# A helical minibinder for Csm2

How does a small protein hold on to a surface that is greasy in the middle and charged around the edge? That was the problem posed by this site on Csm2, a CRISPR system Cms protein from Deinococci. Leucine, proline and tyrosine side chains lay among arginines, lysine and glutamate, so a partner had to cover nonpolar surface while accommodating charges that normally face water.

The target sequence: MKEYFQDAAKGLLKPHLFDEEAQRDAKKLLSAQVTRVQVRRYFGEVRALQARFHSEKSRSGAEAFARIQPYLGLLKAKAHYGRRNNSKTNDMVTFSEFMNQCIDGVHDDKGFEAMVKYLEAVVAYFMPEAKEGR

The starting binder, 86 residues long: MSEFARALKEGDDFGAMAALADVIFEAKENVSDEQVEAFLAVLRRIEEEGRISEESMQRLREIFRDDERLQEVLEEGMEVYRERNQ

Computed backbone of the complex, before any changes:
């Protein structure tokens, strides 16, 4: 699973999370020929979930993460089942494993926000060099 | 025809579940976290069984009974599922 924190209790992020680690993951996605369309679709869903999380935070505060946690499970299940039954290419497997590792590292509201920021960093390094795809 | 029904017609049960998850995610403003948890429980059962059973299809219909969009998708899928299993 992905680790975001040097010290999770203090909310202290790893010092090179948004540069070296994000660049490494972006390179893995590029090498597997993951496409802009694949990334755009999934990140749209992640951003929609973040918007719901912020709305829930206004409404229920401390319970907000618990209320969106099943939707993180839904994102994992969607990637897992899609990969299993379709003609599986290296890009589909690589991308779903990357997303699953990122989601598996999320255990609370701080972790969720860290994951979203991490994905934004990975996307920033990925998009300029990626193929559009279908 | 929805991607859910198309995947079911092709015998691609896990692709069908992925398509249904897409519809649920798009309907998130109208779907409760309890309904999503129930859906995930059905997915785990389908994973263990290796295919979608009729019991699981009926459970999915019950979970989303009050959502018009999901009900339309599930009813279309149920018709295809029954034809497939004749």
């Amino acid at each position: 699973m992905k680790e975001y924190f040097q010290d999770a209790a203090k909310g202290l992020l790893k010092p090179h999370l948004f540069d070296e680690e994000a660049q490494r993951d972006a390179k893995k996605l590029l090498s597997a020929q993951v496409t802009r369309v694949q990334v755009r679709r999934y990140f749209g869903e992640v951003r929609a979930l973040q918007a719901r999380f912020h709305s829930e935070k206004s409404r229920s505060g401390a319970e907000a993460f618990a209320r969106i946690q099943p939707y993180l499970g839904l994102l994992k299940a969607k990637a897992h089942y899609g990969r299993r039954n379709n003609s599986k290419t290296n890009d589909m497997v690589t991308f779903s494993e990357f997303m699953n590792q990122c989601i598996d590292g999320v255990h609370d509201d701080k972790g969720f926000e860290a994951m979203v920021k991490y994905l934004e960093a990975v996307v920033a390094y990925f998009m300029p060099e990626a193929k559009e795809g279908r | 025809m929805s991607e859910f029904a198309r995947a079911l017609k092709e015998g691609d049960d896990f692709g069908a579940m992925a398509a249904l998850a897409d519809v649920i995610f798009e309907a998130k403003e109208n779907v409760s976290d309890e309904q999503v948890e129930a859906f995930l429980a059905v997915l785990r059962r389908i994973e263990e069984e290796g295919r979608i059973s009729e019991e699981s299809m009926q459970r999915l219909r019950e979970i989303f009974r009050d959502d018009e969009r999901l009900q339309e998708v599930l009813e279309e899928g149920m018709e295809v599922y029954r034809e497939r299993n004749q």

Every structure here was computed, and each effect on binding was a call based on how a prediction model judged the interface, with nothing measured.

The binder's second and third helices lay across the target's Pro70, Tyr71, Leu74 and Tyr81. Each mutant was made from the best design so far and compared with it.

## The start of helix 2 and the face of helix 3

The first mutant had glutamine in place of the binder's Asp13, and predicted binding was essentially unchanged. Neither side chain, at the start of helix 2, kept up any contact with the target, which probably explains why removing the charge mattered so little. The starting design stayed.

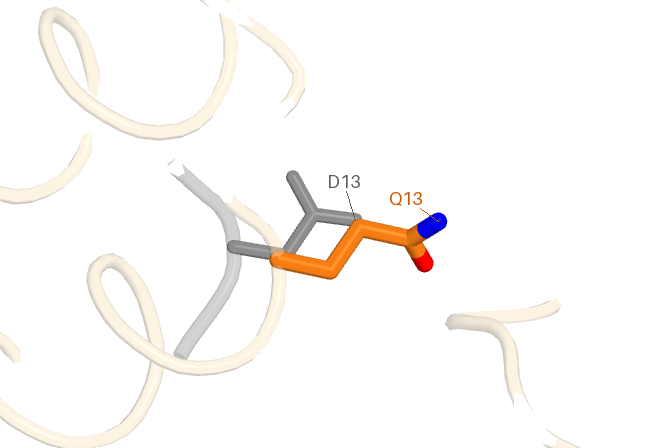
Glutamine in place of Asp13, with the old side chain gray and the new one orange; target residues, blue in these close-ups, are too distant to appear here. These views use one predicted model apiece and draw its polar contacts as dashes; some don't hold up in repeat predictions, and the text doesn't count them.

With lysine in place of Leu43, on helix 3, the design was a poorer predicted binder. Leucine had rested against the target's Tyr81, whereas the mutant could not be placed reliably on the target. A charged amino group may have been a costly thing to bring into this nonpolar contact.

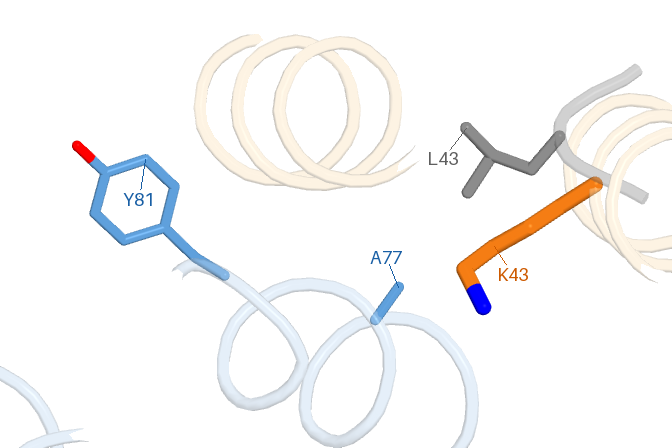
Lysine in place of Leu43, with the target's Ala77 and Tyr81.

One turn back along the helix, histidine in place of Leu40 reduced predicted binding. Leucine had covered the target's Pro70, Gly73 and Leu74, and with histidine the binding geometry became uncertain. Glycine has no side chain, so it leaves a hollow that a neighbor can fill. A rigid, polar ring was plausibly a poor filler.

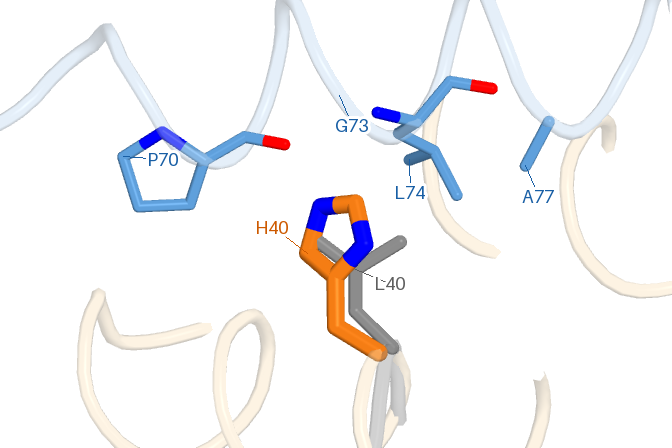
Histidine in place of Leu40, laid onto the earlier design's pose, with the target's Pro70, Gly73, Leu74 and Ala77.

Leucine in place of Ile24, together with threonine in place of Leu40, was computed to be unfavorable. Both original residues had touched the target's Leu74, one from each helix, and no dependable arrangement emerged for the mutant. Threonine is shorter and more polar than leucine, but the altered branching at position 24 could also have contributed.

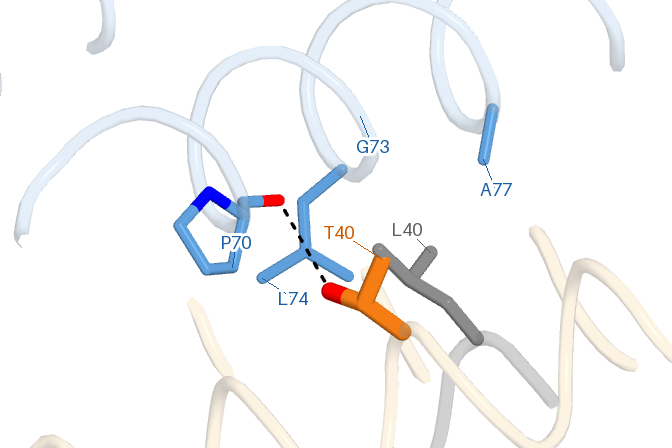
Threonine in place of Leu40, with the target's Pro70, Gly73, Leu74 and Ala77.

Next came phenylalanine in place of Leu40 and asparagine in place of Glu47, a pair the calculation disfavored. Glu47 had hydrogen-bonded to the target's Tyr81 and formed a salt bridge with Arg84. The mutant's position was too uncertain to read contacts from. The bulky ring may have crowded the hollow, or the missing charge may have mattered. None of these mutations was kept.

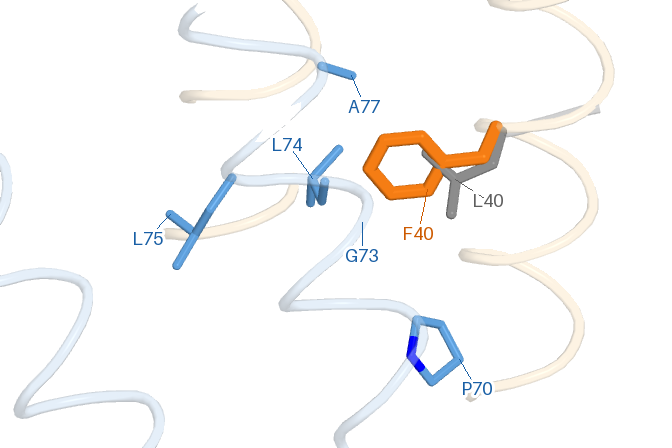
Phenylalanine in place of Leu40, laid onto the earlier design's pose, with target residues including Pro70, Gly73 and Leu74.

## Along helix 2

Arginine in place of Lys28 improved predicted binding. Near the end of helix 2, lysine had made a hydrogen bond involving backbone with the target's Arg52. Arginine preserved that bond and also lay against Tyr71. Its flat guanidinium group suits aromatic neighbors, which offers a likely reason for the gain at unchanged charge. This became the best design so far.

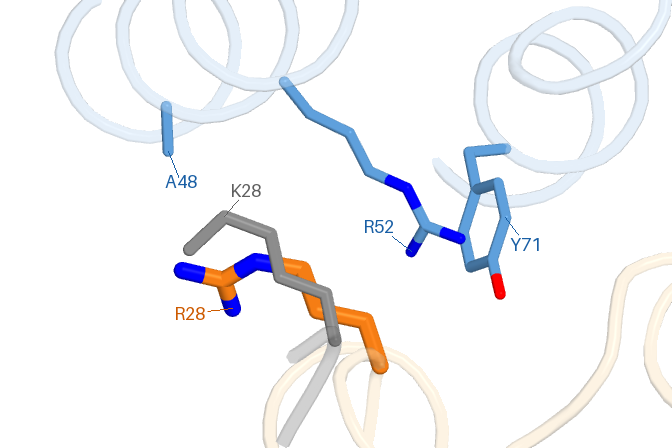
Arginine in place of Lys28, with the target's Ala48, Arg52 and Tyr71.

A mutant with glutamate in place of Phe14 and tryptophan in place of Phe25 was expected to be a stronger binder. Glu14 maintained phenylalanine's contact with the target's Tyr81 and added contact with Arg84, including a salt bridge. Trp25 still met the target's Glu45, Leu74 and Leu75, and its larger ring system reached Lys78 too.

Elsewhere, the binder's Met17 settled against Tyr81, and its Asp22 was no longer close to the like charge of Glu45. Either mutation could have been responsible for the gain, and both were carried forward with Arg28.

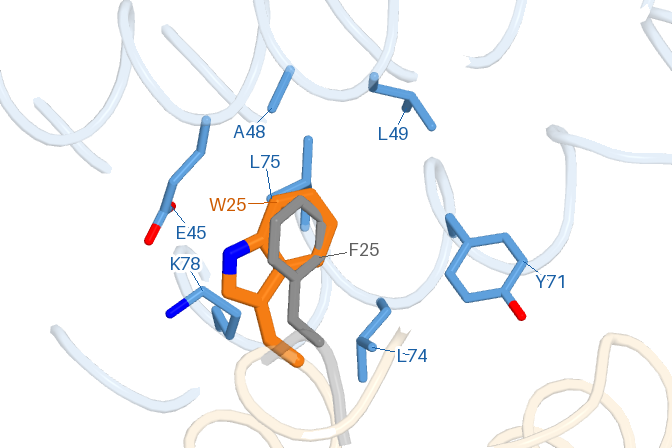
Tryptophan in place of Phe25, with target residues including Glu45, Leu74, Leu75 and Lys78.

## Around the target's Leu74 and Tyr81

Predicted binding fell sharply with methionine in place of Glu3 and alanine in place of Val36. Position 3, on helix 1, stayed clear of the target either way. Val36, on helix 3, had touched the target's Pro70, Tyr71 and Leu74, and alanine no longer reached Tyr71. A new hydrogen bond from the binder's Trp25 to Glu45 and contact between its Leu40 and Leu74 did not compensate. The lost bulk at position 36 was the likelier cause, though it was not tested alone.

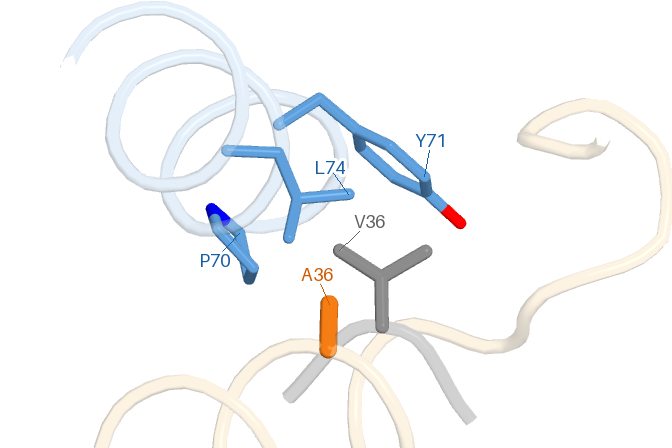
Alanine in place of Val36, with the target's Pro70, Tyr71 and Leu74.

Valine in place of Leu43 gave a poorer predicted binder. The shorter side chain lost its hold on the target's Tyr81, and so did the binder's Glu14 and Met17, although its Ala21 now touched Ala77. Taken with the lysine mutant, this suggested that position 43 needed both nonpolar character and enough reach.

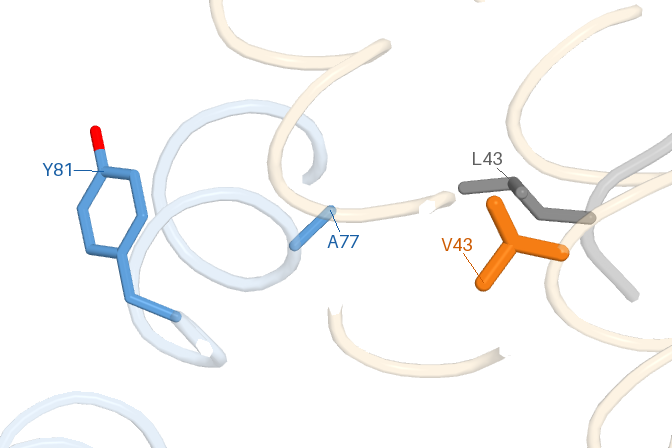
Valine in place of Leu43, with the target's Ala77 and Tyr81.

Tyrosine in place of Trp25 was strongly disfavored by the calculation. Tryptophan had spanned the target's surface from Glu45 to Lys78, while the tyrosine mutant found no trustworthy placement. Smaller size alone seemed an insufficient explanation, since phenylalanine had sat here in the starting design. Perhaps the hydroxyl was badly placed near the target's Leu74 and Leu75.

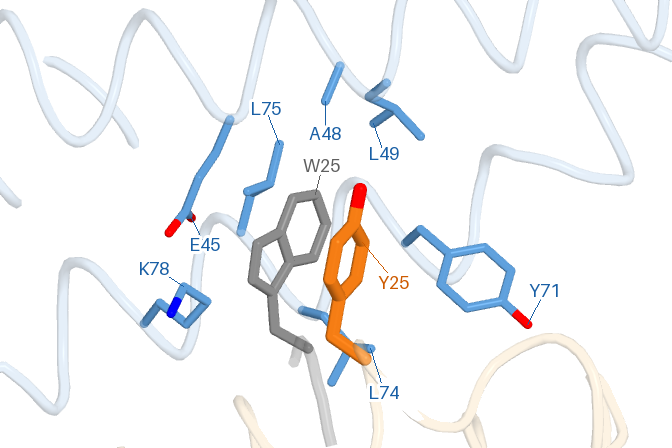
Tyrosine in place of Trp25, with target residues including Glu45, Leu74, Leu75 and Lys78.

Isoleucine in place of Glu10, combined with leucine in place of Ala21, left predicted binding about where it was. Glu10, on helix 1, had only grazed the target's Asn86, and isoleucine made no lasting contact. On helix 2, alanine had brushed Leu74 and Lys78, whereas leucine pressed against Ala77, Lys78 and Tyr81. The binder's Asp22 also gained a salt bridge to Arg83, while its Glu14 lost packing against Arg84. The added contact brought no net benefit, and the pair was not kept.

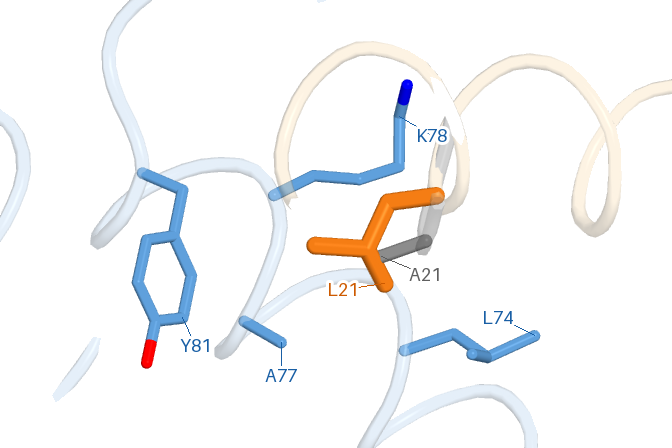
Leucine in place of Ala21, with the target's Leu74, Ala77, Lys78 and Tyr81.

With isoleucine in place of Phe39, on helix 3, the design was expected to be a much weaker binder. The ring had lain against the target's Leu74, which isoleucine scarcely reached. The binder's Ile24 lost Leu74 as well, and its Glu14 and Ala18 lost Tyr81, despite new polar contacts from Trp25 and Arg28 to the target's Glu45. Such widespread shifts suggested that the ring also helped position helix 2.

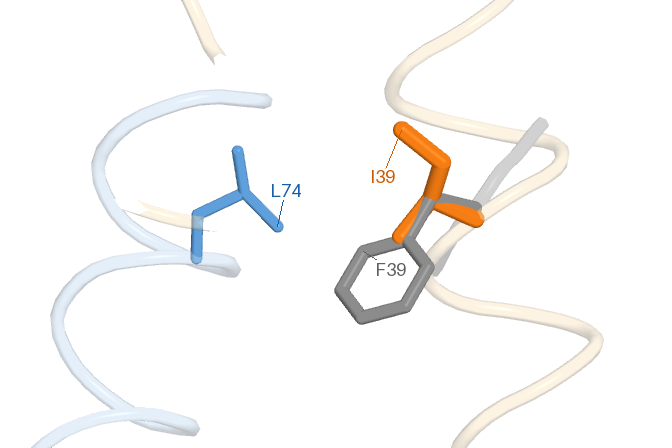
Isoleucine in place of Phe39, with the target's Leu74.

Arginine in place of Glu10 and threonine in place of Glu47 made no appreciable difference to predicted binding. Arg10 merely skimmed the target's Asn85. Glu47, at this stage only lightly touching His80 and Tyr81, gave way to a threonine that hydrogen-bonded to Tyr81. Neither acid appeared essential at this edge, and the best design so far stood.

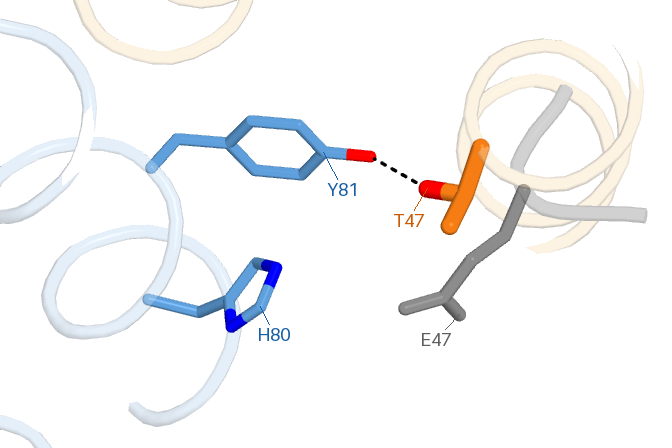
Threonine in place of Glu47, with the target's His80 and Tyr81.

Glutamate in place of Ala18, along with aspartate in place of Leu40, greatly reduced predicted binding. Ala18, on helix 2, had sat against the target's Tyr81, and Leu40 against Pro70 and Gly73. The mutant could not be docked with any certainty. Burying a carboxylate means stripping away its water, a price either position might have paid.

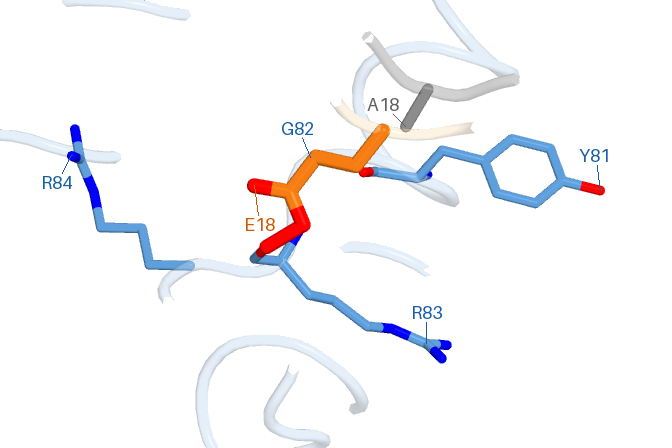
Glutamate in place of Ala18, with the target's Tyr81, Gly82, Arg83 and Arg84.

Threonine in place of both Ala18 and Phe39 was computed to be highly unfavorable. Thr18 kept the contact with the target's Tyr81, hydrogen-bonded to its backbone and reached Arg84. Thr39, however, hardly touched Leu74, and the binder's Glu14 and Leu43 came away from Tyr81. The resemblance to the isoleucine mutant pointed toward the missing ring, without clearing Thr18.

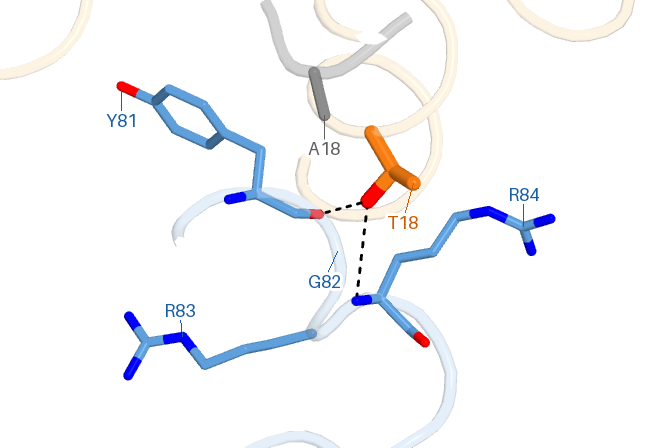
Threonine in place of Ala18, with the target's Tyr81, Gly82, Arg83 and Arg84.

## The side facing the target's Glu45, Arg52 and Tyr71

Tryptophan in place of Asp22 and methionine in place of Trp25 produced a far poorer predicted binder, with no convincing position on the target. The pair removed both the salt bridge from Asp22 to the target's Lys78 and the broad ring covering Leu74 and Leu75. Either loss, or the new bulk at position 22, could have been to blame.

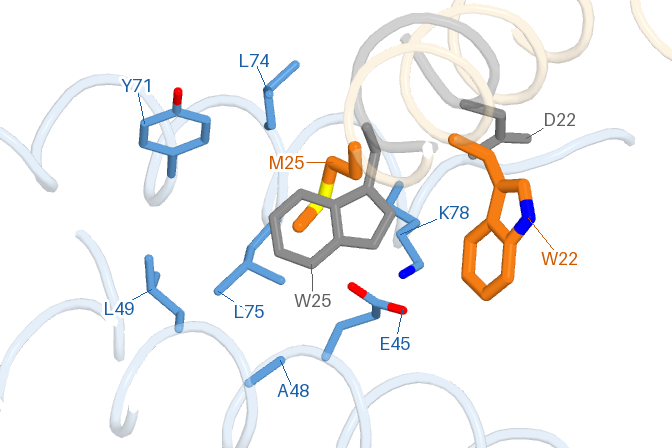
Methionine in place of Trp25 and tryptophan in place of Asp22, with target residues including Glu45, Leu74, Leu75 and Lys78.

Predicted binding was markedly reduced by glutamate in place of Arg28. Glutamate formed a salt bridge with the target's Arg52, but it gave up arginine's contact with Tyr71, a ring that the binder's Trp25 now touched. Alongside the earlier comparison with lysine, this suggested that a long, positive side chain lying against Tyr71 was worth more than that charge pair.

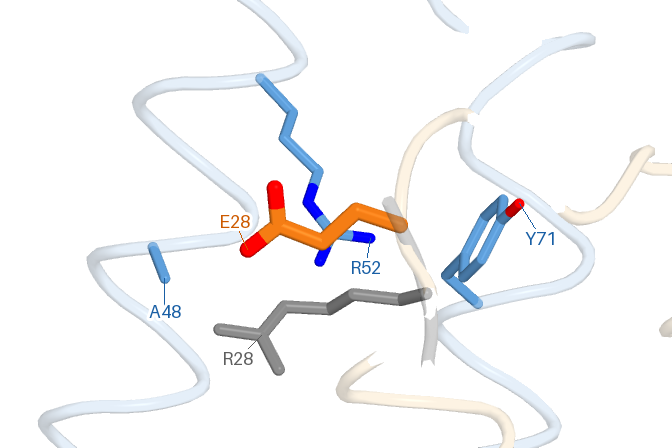
Glutamate in place of Arg28, with the target's Ala48, Arg52 and Tyr71.

Valine in place of Ile24, together with proline in place of Asp33, was favored by the calculation. Valine retained the contact with the target's Leu74. Asp33 had been hydrogen-bonding to Tyr71, whereas proline nestled against Arg67, Pro70 and Tyr71. Proline often suits the start of a helix, and here it may have steadied helix 3 while adding nonpolar contact. The separate contributions were unknown, and both mutations were kept.

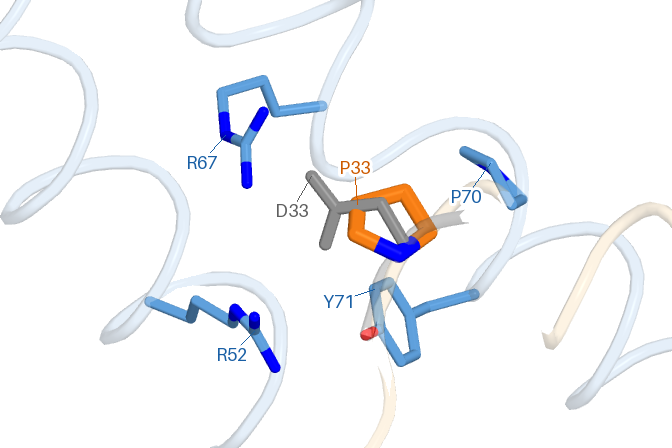
Proline in place of Asp33, with the target's Arg52, Arg67, Pro70 and Tyr71.

## The whole interface

That mutant was the best design overall, carrying Glu14, Val24, Trp25, Arg28 and Pro33. It was a far better predicted binder than the starting design, and its interface was modelled with confidence.

The final sequence: MSEFARALKEGDDEGAMAALADVVWEARENVSPEQVEAFLAVLRRIEEEGRISEESMQRLREIFRDDERLQEVLEEGMEVYRERNQ

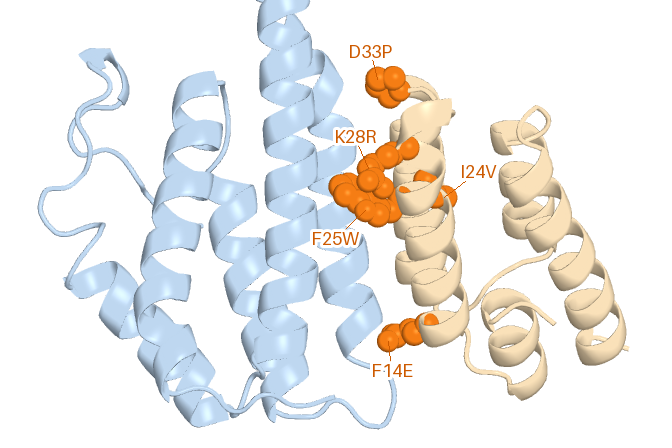
The final complex, with the target pale blue, the binder pale orange and side chains that differ from the start as orange spheres.

The predictions favored close nonpolar coverage of the target from Pro70 to Tyr81. On the binder, that meant phenylalanine at 39 and valine at 24 against Leu74, valine at 36 beside Pro70 and Tyr71, leucine at 40 over Gly73, and leucine at 43 with a small Ala18 against Tyr81. Arginine was preferred at 28, against Tyr71. Tryptophan at 25 and proline at 33 belonged to favored pairs, as did Glu14, which had no steady contact in the final complex. At the rim, the binder's Asp22 paired with the target's Arg41 and Lys78, while positions 10, 13, 21 and 47 appeared more forgiving.

The calculations argued against shrinking the central side chains, putting polar or charged groups at 40 and 43, and using tyrosine at 25 or glutamate at 28. Above all, they disfavored giving up a well-fitted nonpolar contact for a new hydrogen bond or salt bridge.